The target was an ArnR1-like winged helix-turn-helix domain from a protein of the Asgard archaea. Its site was a mostly helical surface with adjoining loops and a short stretch of strand, and the binder was an antibody Fv.

Target sequence: MLEKEKVIIDVLDIFVSARRGLAFSDIMFQLNDIYQSRGAMMEKSLLEDIMNDLTMQGHLNKFKVGTVDTWKITEEGEDYFYSM

Starting design: VH: DVQLQESGPSLVKPSQTLSLTCSVTGDSVSEGQWSWIRKFPGNRLEYMGYVQSDDNTGYNPSLKSRISITRDTSKNQYYLDLNSVTTEDTATYYCANRALRYWGQGTLVTVSA VL: DIVLTQSPATLSVTPGNSVSLSCRASQSVILLLHWYQQKSHESPRLLIKYAKKLESGIPSRFSGSGSGTDFTLSINSVETEDFGMYFCQQSNSQPFTFGGGTKLEIK

Backbone model:
């Protein structure tokens, strides 16, 4: 069972480590890789909620690359990650 | 060192559009997220909204589509337009980054007949 | 909207004494609560980010505590330059909202 706060930390870690824009499928793929090794499943709706929250909070910047929704960590998102 | 400075009229008549400019130095308006905040008489602060890359915006619902925040990256400026003002829009207006770490000096705008 | 309720509205203190300012949120904002100082004729100045993180250049006599709905700004050994208005602000939900402020004044 996945705790939302721990998933938020892992999402922020992925973005901080990547230093580039990522599509939803990129995040979903990396989280599935992490959680399947622990016997858990990443729910799409939970990730959607987390991504929306982080964007509304100003921790992620959402933009398009072509037609693909893409997100990138903001300076504020990095500060939040290191405050947790 | 990031600096923001508001400019625009100090007096606006009711029903007109309030238009303000924020000039940014030490950072690029094309990067990041940029906000407008106002302070009413009596020390009440209201977050008005922001603009970011791709010109995406988020507005306080209380402003009921009267608000428009835009940017001009070639001038390193962003703007507030508030339509159909009333005396209740009298306030000191601030520009700031989205994190609200860097603020302009503020400009008092009075709405009066 | 998330309502932030600050208390007391006014706090009178003799320089050298310590004070605590309260901010209560109408629903959880986790750690996304920030503190500002505003003196007369000045812009707001960020003091504390994320409930507890002291902003660079802010004196160490300022500190923050709390999480969820109840937050405190503490000023140890108040100095004369500390008098003015103090606001809390949440960035958990849109729109961002501010508390009504606490006025810190000389006793």
């Amino acid at each position: 069972m996945l705790e939302k706060e721990k998933v938020i930390i892992d999402v922020l870690d992925i973005f901080v480590s990547a230093r580039r824009g990522l599509a939803f499928s990129d995040i979903m793929f990396q989280l599935n890789d992490i959680y399947q090794s622990r016997g858990a499943m990443m729910e799409k709706s939970l990730l959607e909620d987390i991504m929306n929250d982080l964007t509304m909070q100003g921790h992620l910047n959402k933009f398009k690359v072509g037609t693909v929704d893409t997100w990138k960590i903001t300076e504020e998102g990095e500060d939040y990650f290191y405050s947790m | 060192d990031v600096q923001l400075q508001e400019s625009g009229p100090s007096l606006v008549k009711p029903s007109q559009t309030l238009s303000l400019t924020c000039s940014v130095t030490g950072d690029s308006v094309s990067e990041g997220q940029w906000s407008w905040i106002r302070k009413f008489p009596g020390n009440r602060l209201e977050y008005m909204g922001y603009v970011q890359s791709d010109d995406n915006t988020g507005y306080n619902p209380s402003l009921k589509s009267r608000i428009s925040i835009t940017r001009d990256t070639s001038k390193n400026q962003y703007y507030l337009d508030l339509n159909s003002v009333t005396t209740e829009d009298t306030a000191t207006y601030y520009c700031a980054n989205r994190a609200l770490r860097y603020w302009g000096q503020g400009t008092l705008v009075t709405v009066s007949a | 909207d998330i309502v932030l309720t600050q208390s007391p509205a006014t706090l009178s203190v003799t320089p050298g004494n310590s004070v605590s300012l309260s901010c209560r949120a109408s629903q959880s904002v986790i750690l996304l609560l920030h503190w500002y100082q505003q003196k007369s004729h000045e812009s707001p100045r960020l003091l504390i980010k994320y409930a507890k993180k002291l902003e660079s250049g802010i004196p160490s006599r300022f500190s923050g505590s709390g999480s969820g709905t109840d937050f405190t700004l503490s000023i140890n050994s108040v100095e004369t330059e500390d008098f003015g208005m103090y606001f809390c602000q949440q960035s958990n939900s849109q729109p961002f909202t501010f508390g009504g402020g606490t006025k810190l004044e000389i006793k």

The site centred on target residues Thr55 to Asn61 and Thr74 to Met84. Numbering is sequential along each chain, and residues without a heavy-chain or light-chain label belong to the target. Every structure and outcome here was computed, and none was measured. Each step was compared with the parent sequence, the best design up to that point.

The first step made light-chain p.Leu31Val, where the leucine had no steady contact, and p.Lys53Met, where the lysine grazed Asp79. Predicted affinity was about level with the starting design, which remained the parent. The valine packed against Tyr80 and the methionine against Asp79 and Ser83, but heavy-chain CDR-H2 lost hydrogen bonds to Asn61, Lys62 and Lys64, perhaps cancelling the gain.

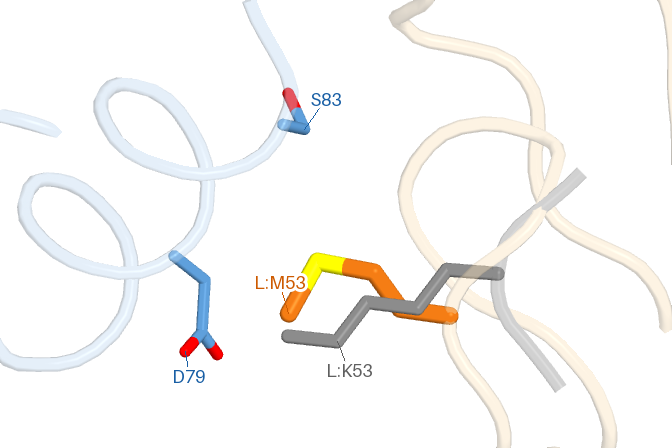
Light-chain p.Lys53Met near Asp79 and Ser83, with the old side chain gray, the new one orange and target residues blue. Only one of the repeated predictions is pictured each time, with dashes for its possible hydrogen bonds; the text follows the consensus of the predictions, so the two can differ.

Step two paired heavy-chain p.Arg101Tyr with light-chain p.Leu32Tyr. The arginine had formed salt bridges with Glu76 and Asp79, and the leucine had nestled against Gln57, His59 and Tyr80. The complex was predicted to be far less stable, and both were dropped. No reliable pose emerged. Lost charge pairing or crowding by the light-chain ring could have been responsible.

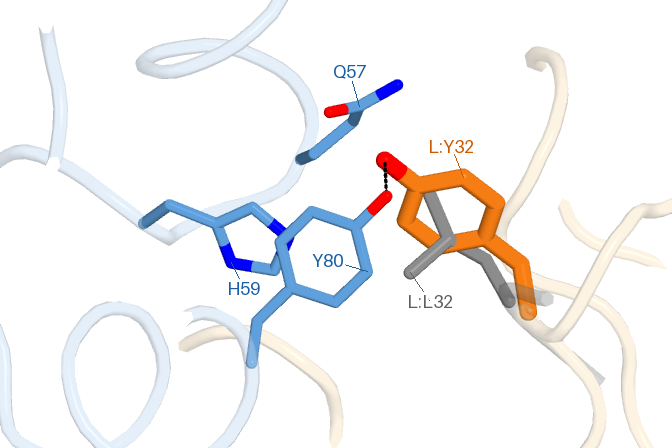
Light-chain p.Leu32Tyr beside Gln57, His59 and Tyr80.

Step three combined heavy-chain p.Val29Ile, p.Asn56Asp and p.Arg101Lys. The valine had no steady contact, the asparagine brushed Lys62, and the arginine paired with Glu76 and Asp79. Variant and parent were predicted to bind about equally, so the parent stayed. None of the new residues held a contact, but light-chain Lys49 picked up Asp79, suggesting that the arginine's salt bridges were replaceable.

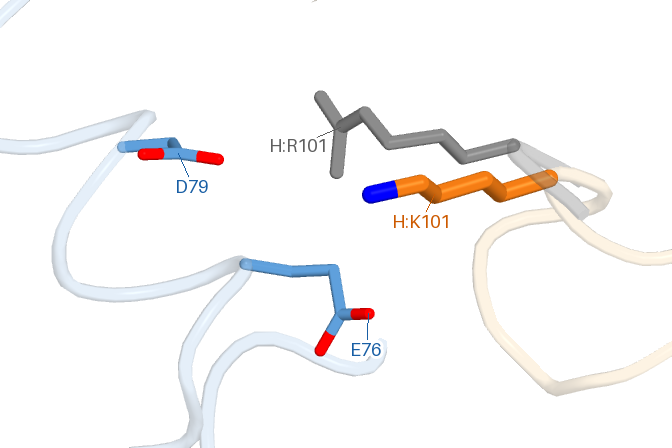
Heavy-chain p.Arg101Lys near Glu76 and Asp79.

Step four made light-chain p.Tyr50Ser and p.Asn92Leu. The tyrosine, in CDR-L2, had hydrogen-bonded to Glu76 and lain against Asp79, Tyr80 and Ser83, while the asparagine had hydrogen-bonded to Gln57. Predicted affinity fell sharply, and the pair was discarded. The complex could not be placed with confidence, plausibly because serine cannot cover a ring's surface and leucine has no polar side chain to offer Gln57.

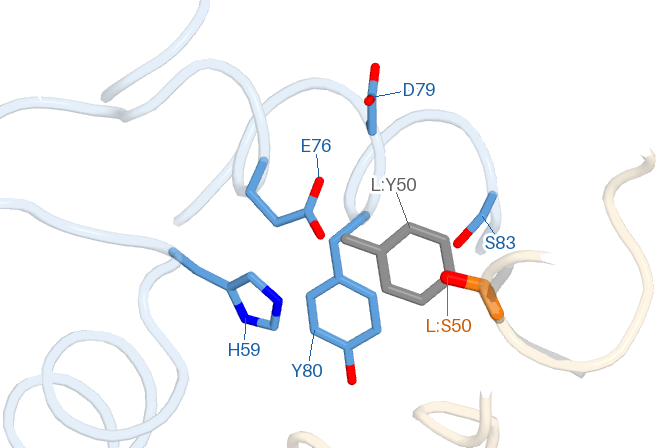
Light-chain p.Tyr50Ser overlaid on the parent's pose, with His59, Glu76, Asp79, Tyr80 and Ser83.

Step five brought heavy-chain p.Arg101Val together with light-chain p.Tyr50Phe and p.Ser91Asp. The arginine and tyrosine had both engaged Glu76 and Asp79, and the serine had skimmed Gln57. The modelled complex was less stable, and the parent stood. Phenylalanine kept the ring packing but lost the hydrogen bonds to Glu76, the valine made no steady contact, and the aspartate still only skimmed Gln57. Light-chain Lys49 also left Glu76, so neglect of that carboxylate was a possible cause.

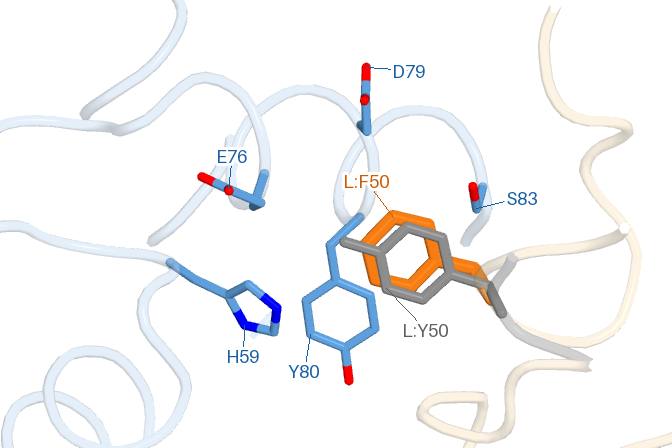
Light-chain p.Tyr50Phe among His59, Glu76, Asp79, Tyr80 and Ser83.

Step six tried heavy-chain p.Asp54Thr with light-chain p.Tyr50Arg and p.Phe96His. The aspartate had touched Phe63 and hydrogen-bonded to the Lys64 backbone, the tyrosine had spanned the helix from Glu76 to Ser83, and the phenylalanine had grazed Met56 and Gln57. The variant was predicted to bind far more weakly and was set aside. It had no dependable pose, hinting that a positive charge near the target's acids was no substitute for the ring.

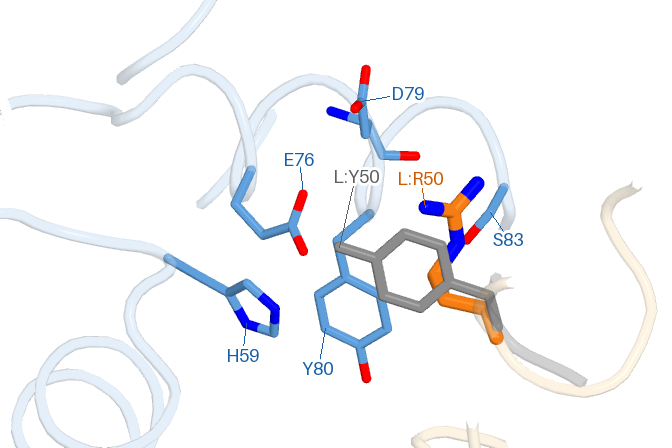
Light-chain p.Tyr50Arg overlaid on the parent's pose, with His59, Glu76, Asp79, Tyr80 and Ser83.

Step seven made heavy-chain p.Ala99Ser, where the alanine rested on Glu76, and light-chain p.Leu32Asp, where the leucine met Gln57, His59 and Tyr80. Computed affinity dropped steeply, and neither was kept. The binding mode was uncertain. Burying a carboxylate in place of leucine is costly, which made the aspartate the likelier culprit.

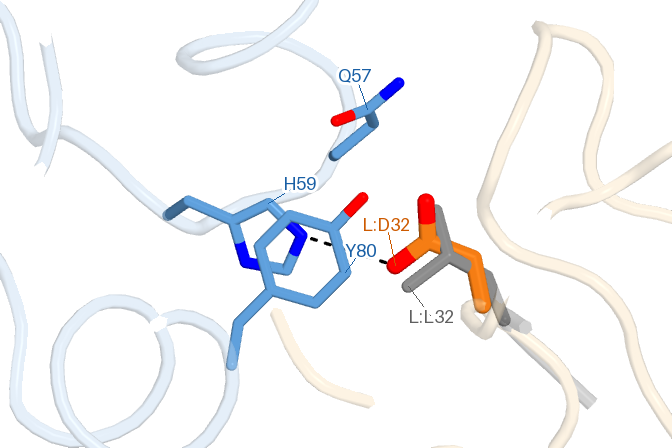
Light-chain p.Leu32Asp beside Gln57, His59 and Tyr80.

Step eight combined heavy-chain p.Arg101Lys with light-chain p.Leu32Ala and p.Lys53Met. The arginine had paired with Glu76 and Asp79, the leucine had sat against Gln57, His59 and Tyr80, and the lysine had grazed Asp79. The complex was predicted to be more stable, and this became the parent sequence. The new lysine made no steady contact, the alanine just reached Tyr80, and the methionine packed on Asp79 and Ser83. Heavy-chain Arg98 gained a salt bridge to Glu76. The lysine and methionine had each appeared in neutral steps, so the smaller alanine may have let the loops settle, though it was never tested alone.

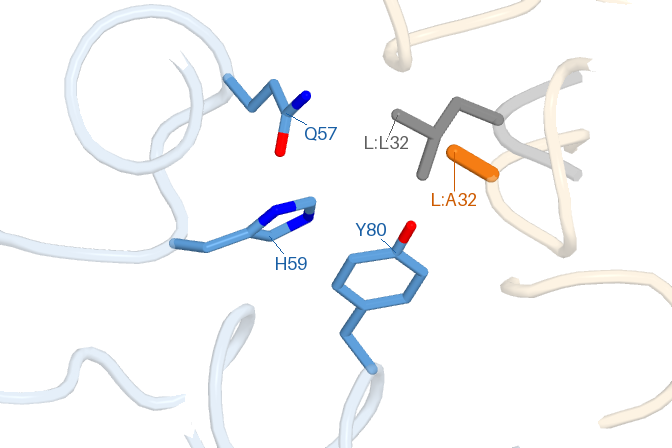
Light-chain p.Leu32Ala beside Gln57, His59 and Tyr80.

Step nine made heavy-chain p.Ser53Thr and p.Asp54Tyr in CDR-H2. The serine had hydrogen-bonded to the Lys62 backbone, and the aspartate now scarcely reached Lys64. The variant was predicted to bind much like the parent, which was retained. Threonine preserved the hydrogen bond, while tyrosine packed on Phe63 and Lys64 and bonded to the latter's backbone. Extra contact along this edge apparently counted for little.

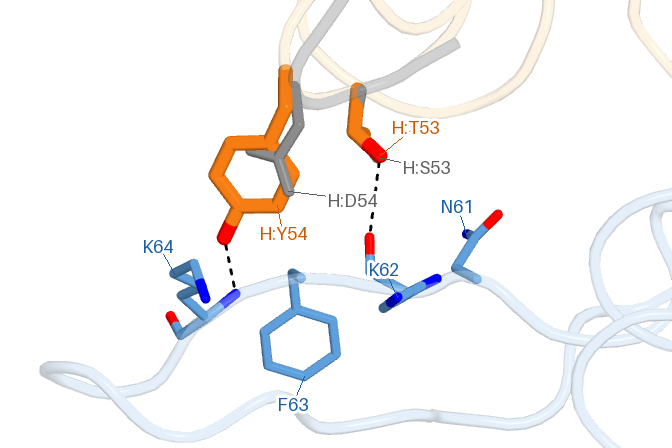
Heavy-chain p.Asp54Tyr and p.Ser53Thr along Asn61, Lys62, Phe63 and Lys64.

Step ten paired heavy-chain p.Asp54Glu with light-chain p.Leu31Val. The aspartate had brushed Lys64, and in this parent the leucine lay against Ser83 and Met84. Predicted affinity rose, and both were carried forward. The glutamate had no steady contact, while the valine packed on Tyr80 and Ser83. A compact hydrophobic residue may have suited this spot, but other contacts to Lys62 and Ser83 vanished, leaving the gain only partly explained.

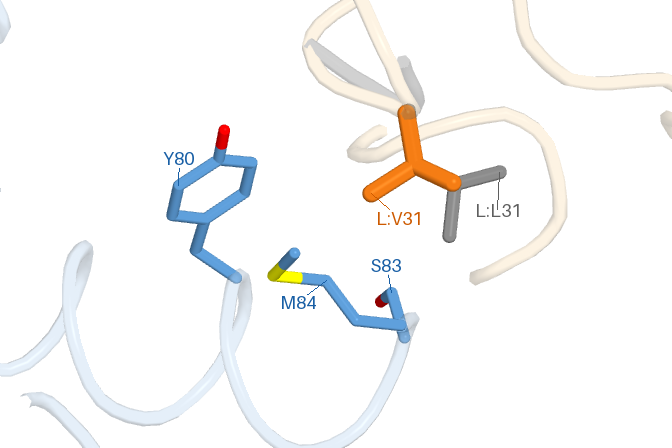
Light-chain p.Leu31Val beside Tyr80, Ser83 and Met84.

Step eleven made heavy-chain p.Gly58Leu and p.Arg98Gln. The glycine had no steady contact, while the arginine, in CDR-H3, lay against the target's Gly58 and Thr74 and formed a salt bridge with Glu76. The modelled complex became more stable, making this the new parent. The leucine packed on Met56, and the glutamine hydrogen-bonded to Glu76 and the target's Gly58 backbone. Heavy-chain Gln33 also gained a bond to the Thr55 backbone. Covering a greasy methionine and bridging two polar partners with an amide could both have helped.

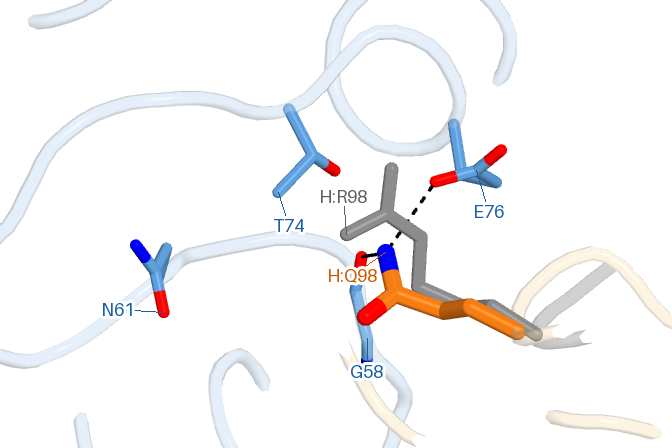
Heavy-chain p.Arg98Gln among the target's Gly58, Asn61, Thr74 and Glu76.

Step twelve tried heavy-chain p.Gln33Val and p.Gln98Asn, replacing the glutamines that bonded to Thr55 and to the target's Gly58 and Glu76, respectively. The variant was predicted to bind more weakly and was not kept. The valine lost contact, and the asparagine only grazed its partners. Valine's side chain cannot hydrogen-bond, and asparagine was probably too short to span the gap.

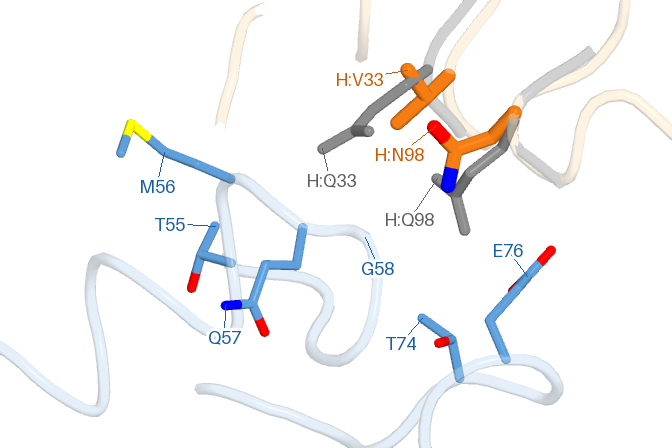
Heavy-chain p.Gln98Asn and p.Gln33Val with the target's Thr55, Met56, Gln57, Gly58, Thr74 and Glu76.

Step thirteen made light-chain p.Val31Trp, p.Tyr50Ser and p.Gln94Met. The valine had packed on Tyr80, Ser83 and Met84, the tyrosine had hydrogen-bonded to His59 and Glu76 while covering the helix, and the glutamine had bonded to the Met56 backbone. Predicted affinity was far lower, and the parent stayed. No trustworthy pose was found. Losing the tyrosine was again suspect, though tryptophan's bulk or the missing amide could have contributed.

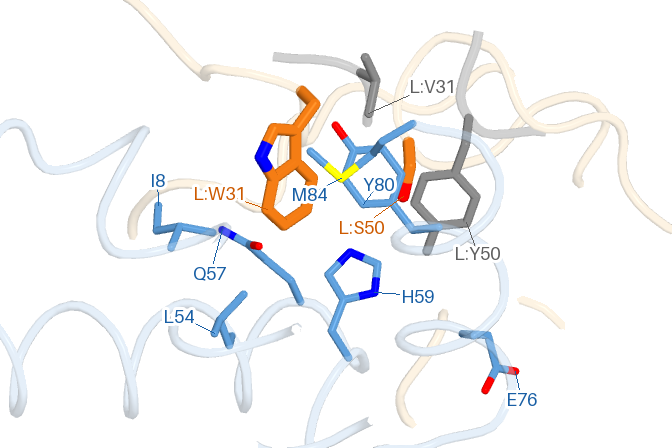
Light-chain p.Tyr50Ser and p.Val31Trp with Ile8, Leu54, Gln57, His59, Glu76, Tyr80 and Met84.

Step fourteen combined heavy-chain p.Gln33Arg, where the glutamine bonded to the Thr55 backbone, with p.Ala99Ser, where the alanine rested on Glu76. The complex was predicted to be more stable, and both entered the parent sequence. The arginine hydrogen-bonded to the backbones of Thr55 and Met56, the serine stayed against Glu76, and light-chain Tyr50 gained a backbone bond to Ser83. Exposed carbonyls at a helix end are natural partners for arginine, which may explain the gain. The serine's acceptance also strengthened the suspicion against the aspartate in step seven.

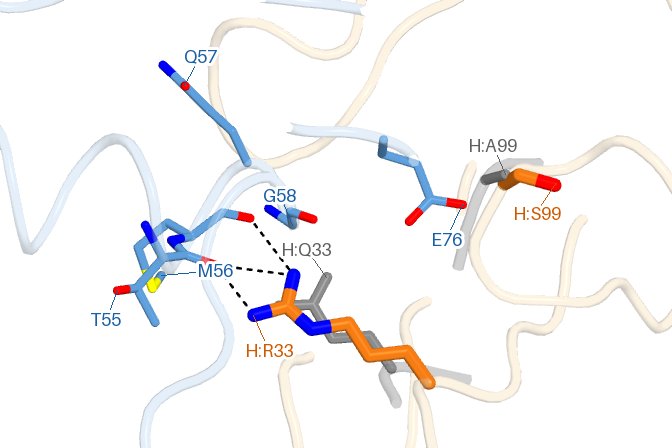
Heavy-chain p.Gln33Arg and p.Ala99Ser with the target's Thr55, Met56, Gln57, Gly58 and Glu76.

Step fifteen paired heavy-chain p.Arg33Gly with light-chain p.Phe96Tyr. The arginine had held the Thr55 and Met56 backbones, and the phenylalanine had packed on Gln57. The variant was predicted to bind much more weakly and was dropped. The tyrosine hydrogen-bonded to the Gln57 backbone, but the glycine made no steady contact, and heavy-chain Gln98 traded its bonds to the target's Gly58 and Glu76 for one to Met56. Removing the arginine may have unsettled the surrounding network.

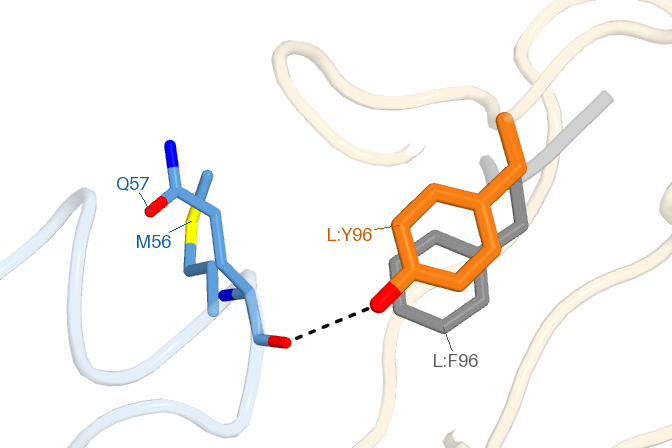
Light-chain p.Phe96Tyr beside Met56 and Gln57.

Step sixteen made heavy-chain p.Ser99Asp with light-chain p.Tyr50Asp and p.Asn92Leu. The serine had touched Glu76, the tyrosine had engaged His59 and the helix from Glu76 to Ser83, and the asparagine's backbone had bonded to Gln57. Computed affinity fell a long way, and the parent was unchanged. The pose was unresolved, perhaps because the ring was gone and two new carboxylates would have faced an already acidic patch.

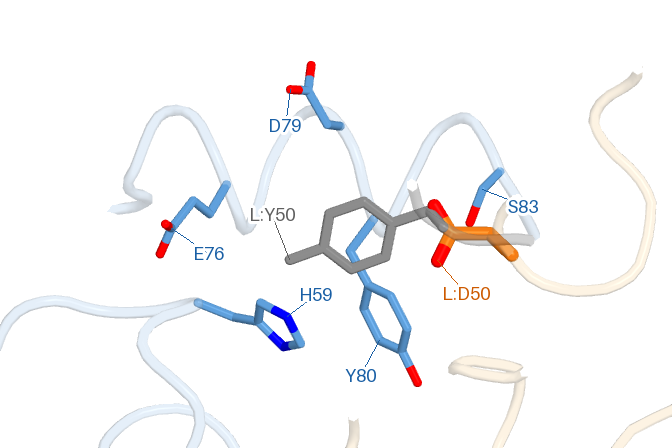
Light-chain p.Tyr50Asp among His59, Glu76, Asp79, Tyr80 and Ser83.

Step seventeen tried light-chain p.Val31Gly, p.Tyr50Glu and p.Lys52Arg. The valine had packed on Tyr80, Ser83 and Met84, the tyrosine had bridged His59 and Glu76, and the lysine had bonded to the Ser83 backbone. The modelled complex was less stable, so the parent stood. The arginine matched the lysine's contacts, but the glycine only brushed Tyr80. The glutamate kept His59, Asp79, Tyr80 and Ser83 while losing Glu76, so an acid here did not always abolish the pose. Thinner packing and the lost Glu76 contact probably both mattered.

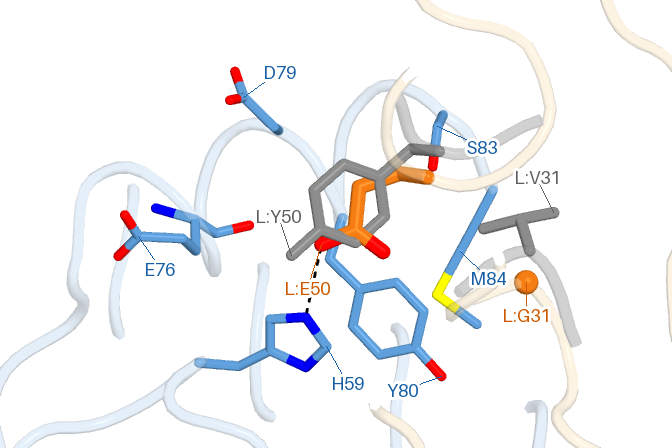
Light-chain p.Tyr50Glu and p.Val31Gly with His59, Glu76, Asp79, Tyr80, Ser83 and Met84.

The best design was the one from step fourteen, with a confidently modelled interface and far better predicted binding than the start. It carried heavy-chain p.Gln33Arg, p.Asp54Glu, p.Gly58Leu, p.Arg98Gln, p.Ala99Ser and p.Arg101Lys, plus light-chain p.Leu31Val, p.Leu32Ala and p.Lys53Met.

Final design: VH: DVQLQESGPSLVKPSQTLSLTCSVTGDSVSEGRWSWIRKFPGNRLEYMGYVQSEDNTLYNPSLKSRISITRDTSKNQYYLDLNSVTTEDTATYYCANQSLKYWGQGTLVTVSA VL: DIVLTQSPATLSVTPGNSVSLSCRASQSVIVALHWYQQKSHESPRLLIKYAKMLESGIPSRFSGSGSGTDFTLSINSVETEDFGMYFCQQSNSQPFTFGGGTKLEIK

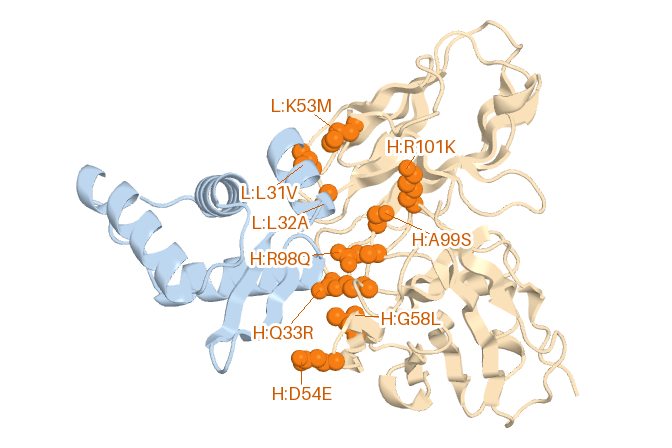
The whole final complex, with the target pale blue, the binder pale orange and side chains that differ from the start as orange spheres.

Substitutions always came in groups, so lessons about single positions remain inferences. On the light chain, the predictions favored Tyr50, whose ring and hydroxyl served His59, Glu76, Asp79 and Tyr80; every variant replacing it fared worse. Around it they favored compact, nonpolar Val31 and Ala32 near Tyr80, with Met53 against Asp79 and Ser83. Light-chain Lys49 supplied a salt bridge to Asp79, while light-chain Asn92, Gln94 and Phe96 held Met56 and Gln57.

On the heavy chain, they favored a long hydrogen-bond donor, Arg33, for the Thr55 and Met56 backbones, and hydrophobic Leu58 over Met56. They also favored Gln98, long enough to link the target's Gly58 and Glu76, and a small, uncharged residue at position 99. Extra contact with Phe63 and Lys64 brought no clear benefit. The predictions argued against bulk or negative charge at light-chain position 32, tryptophan or glycine at light-chain position 31, new acids facing Glu76 and Asp79, and shortening heavy-chain Arg33 or Gln98.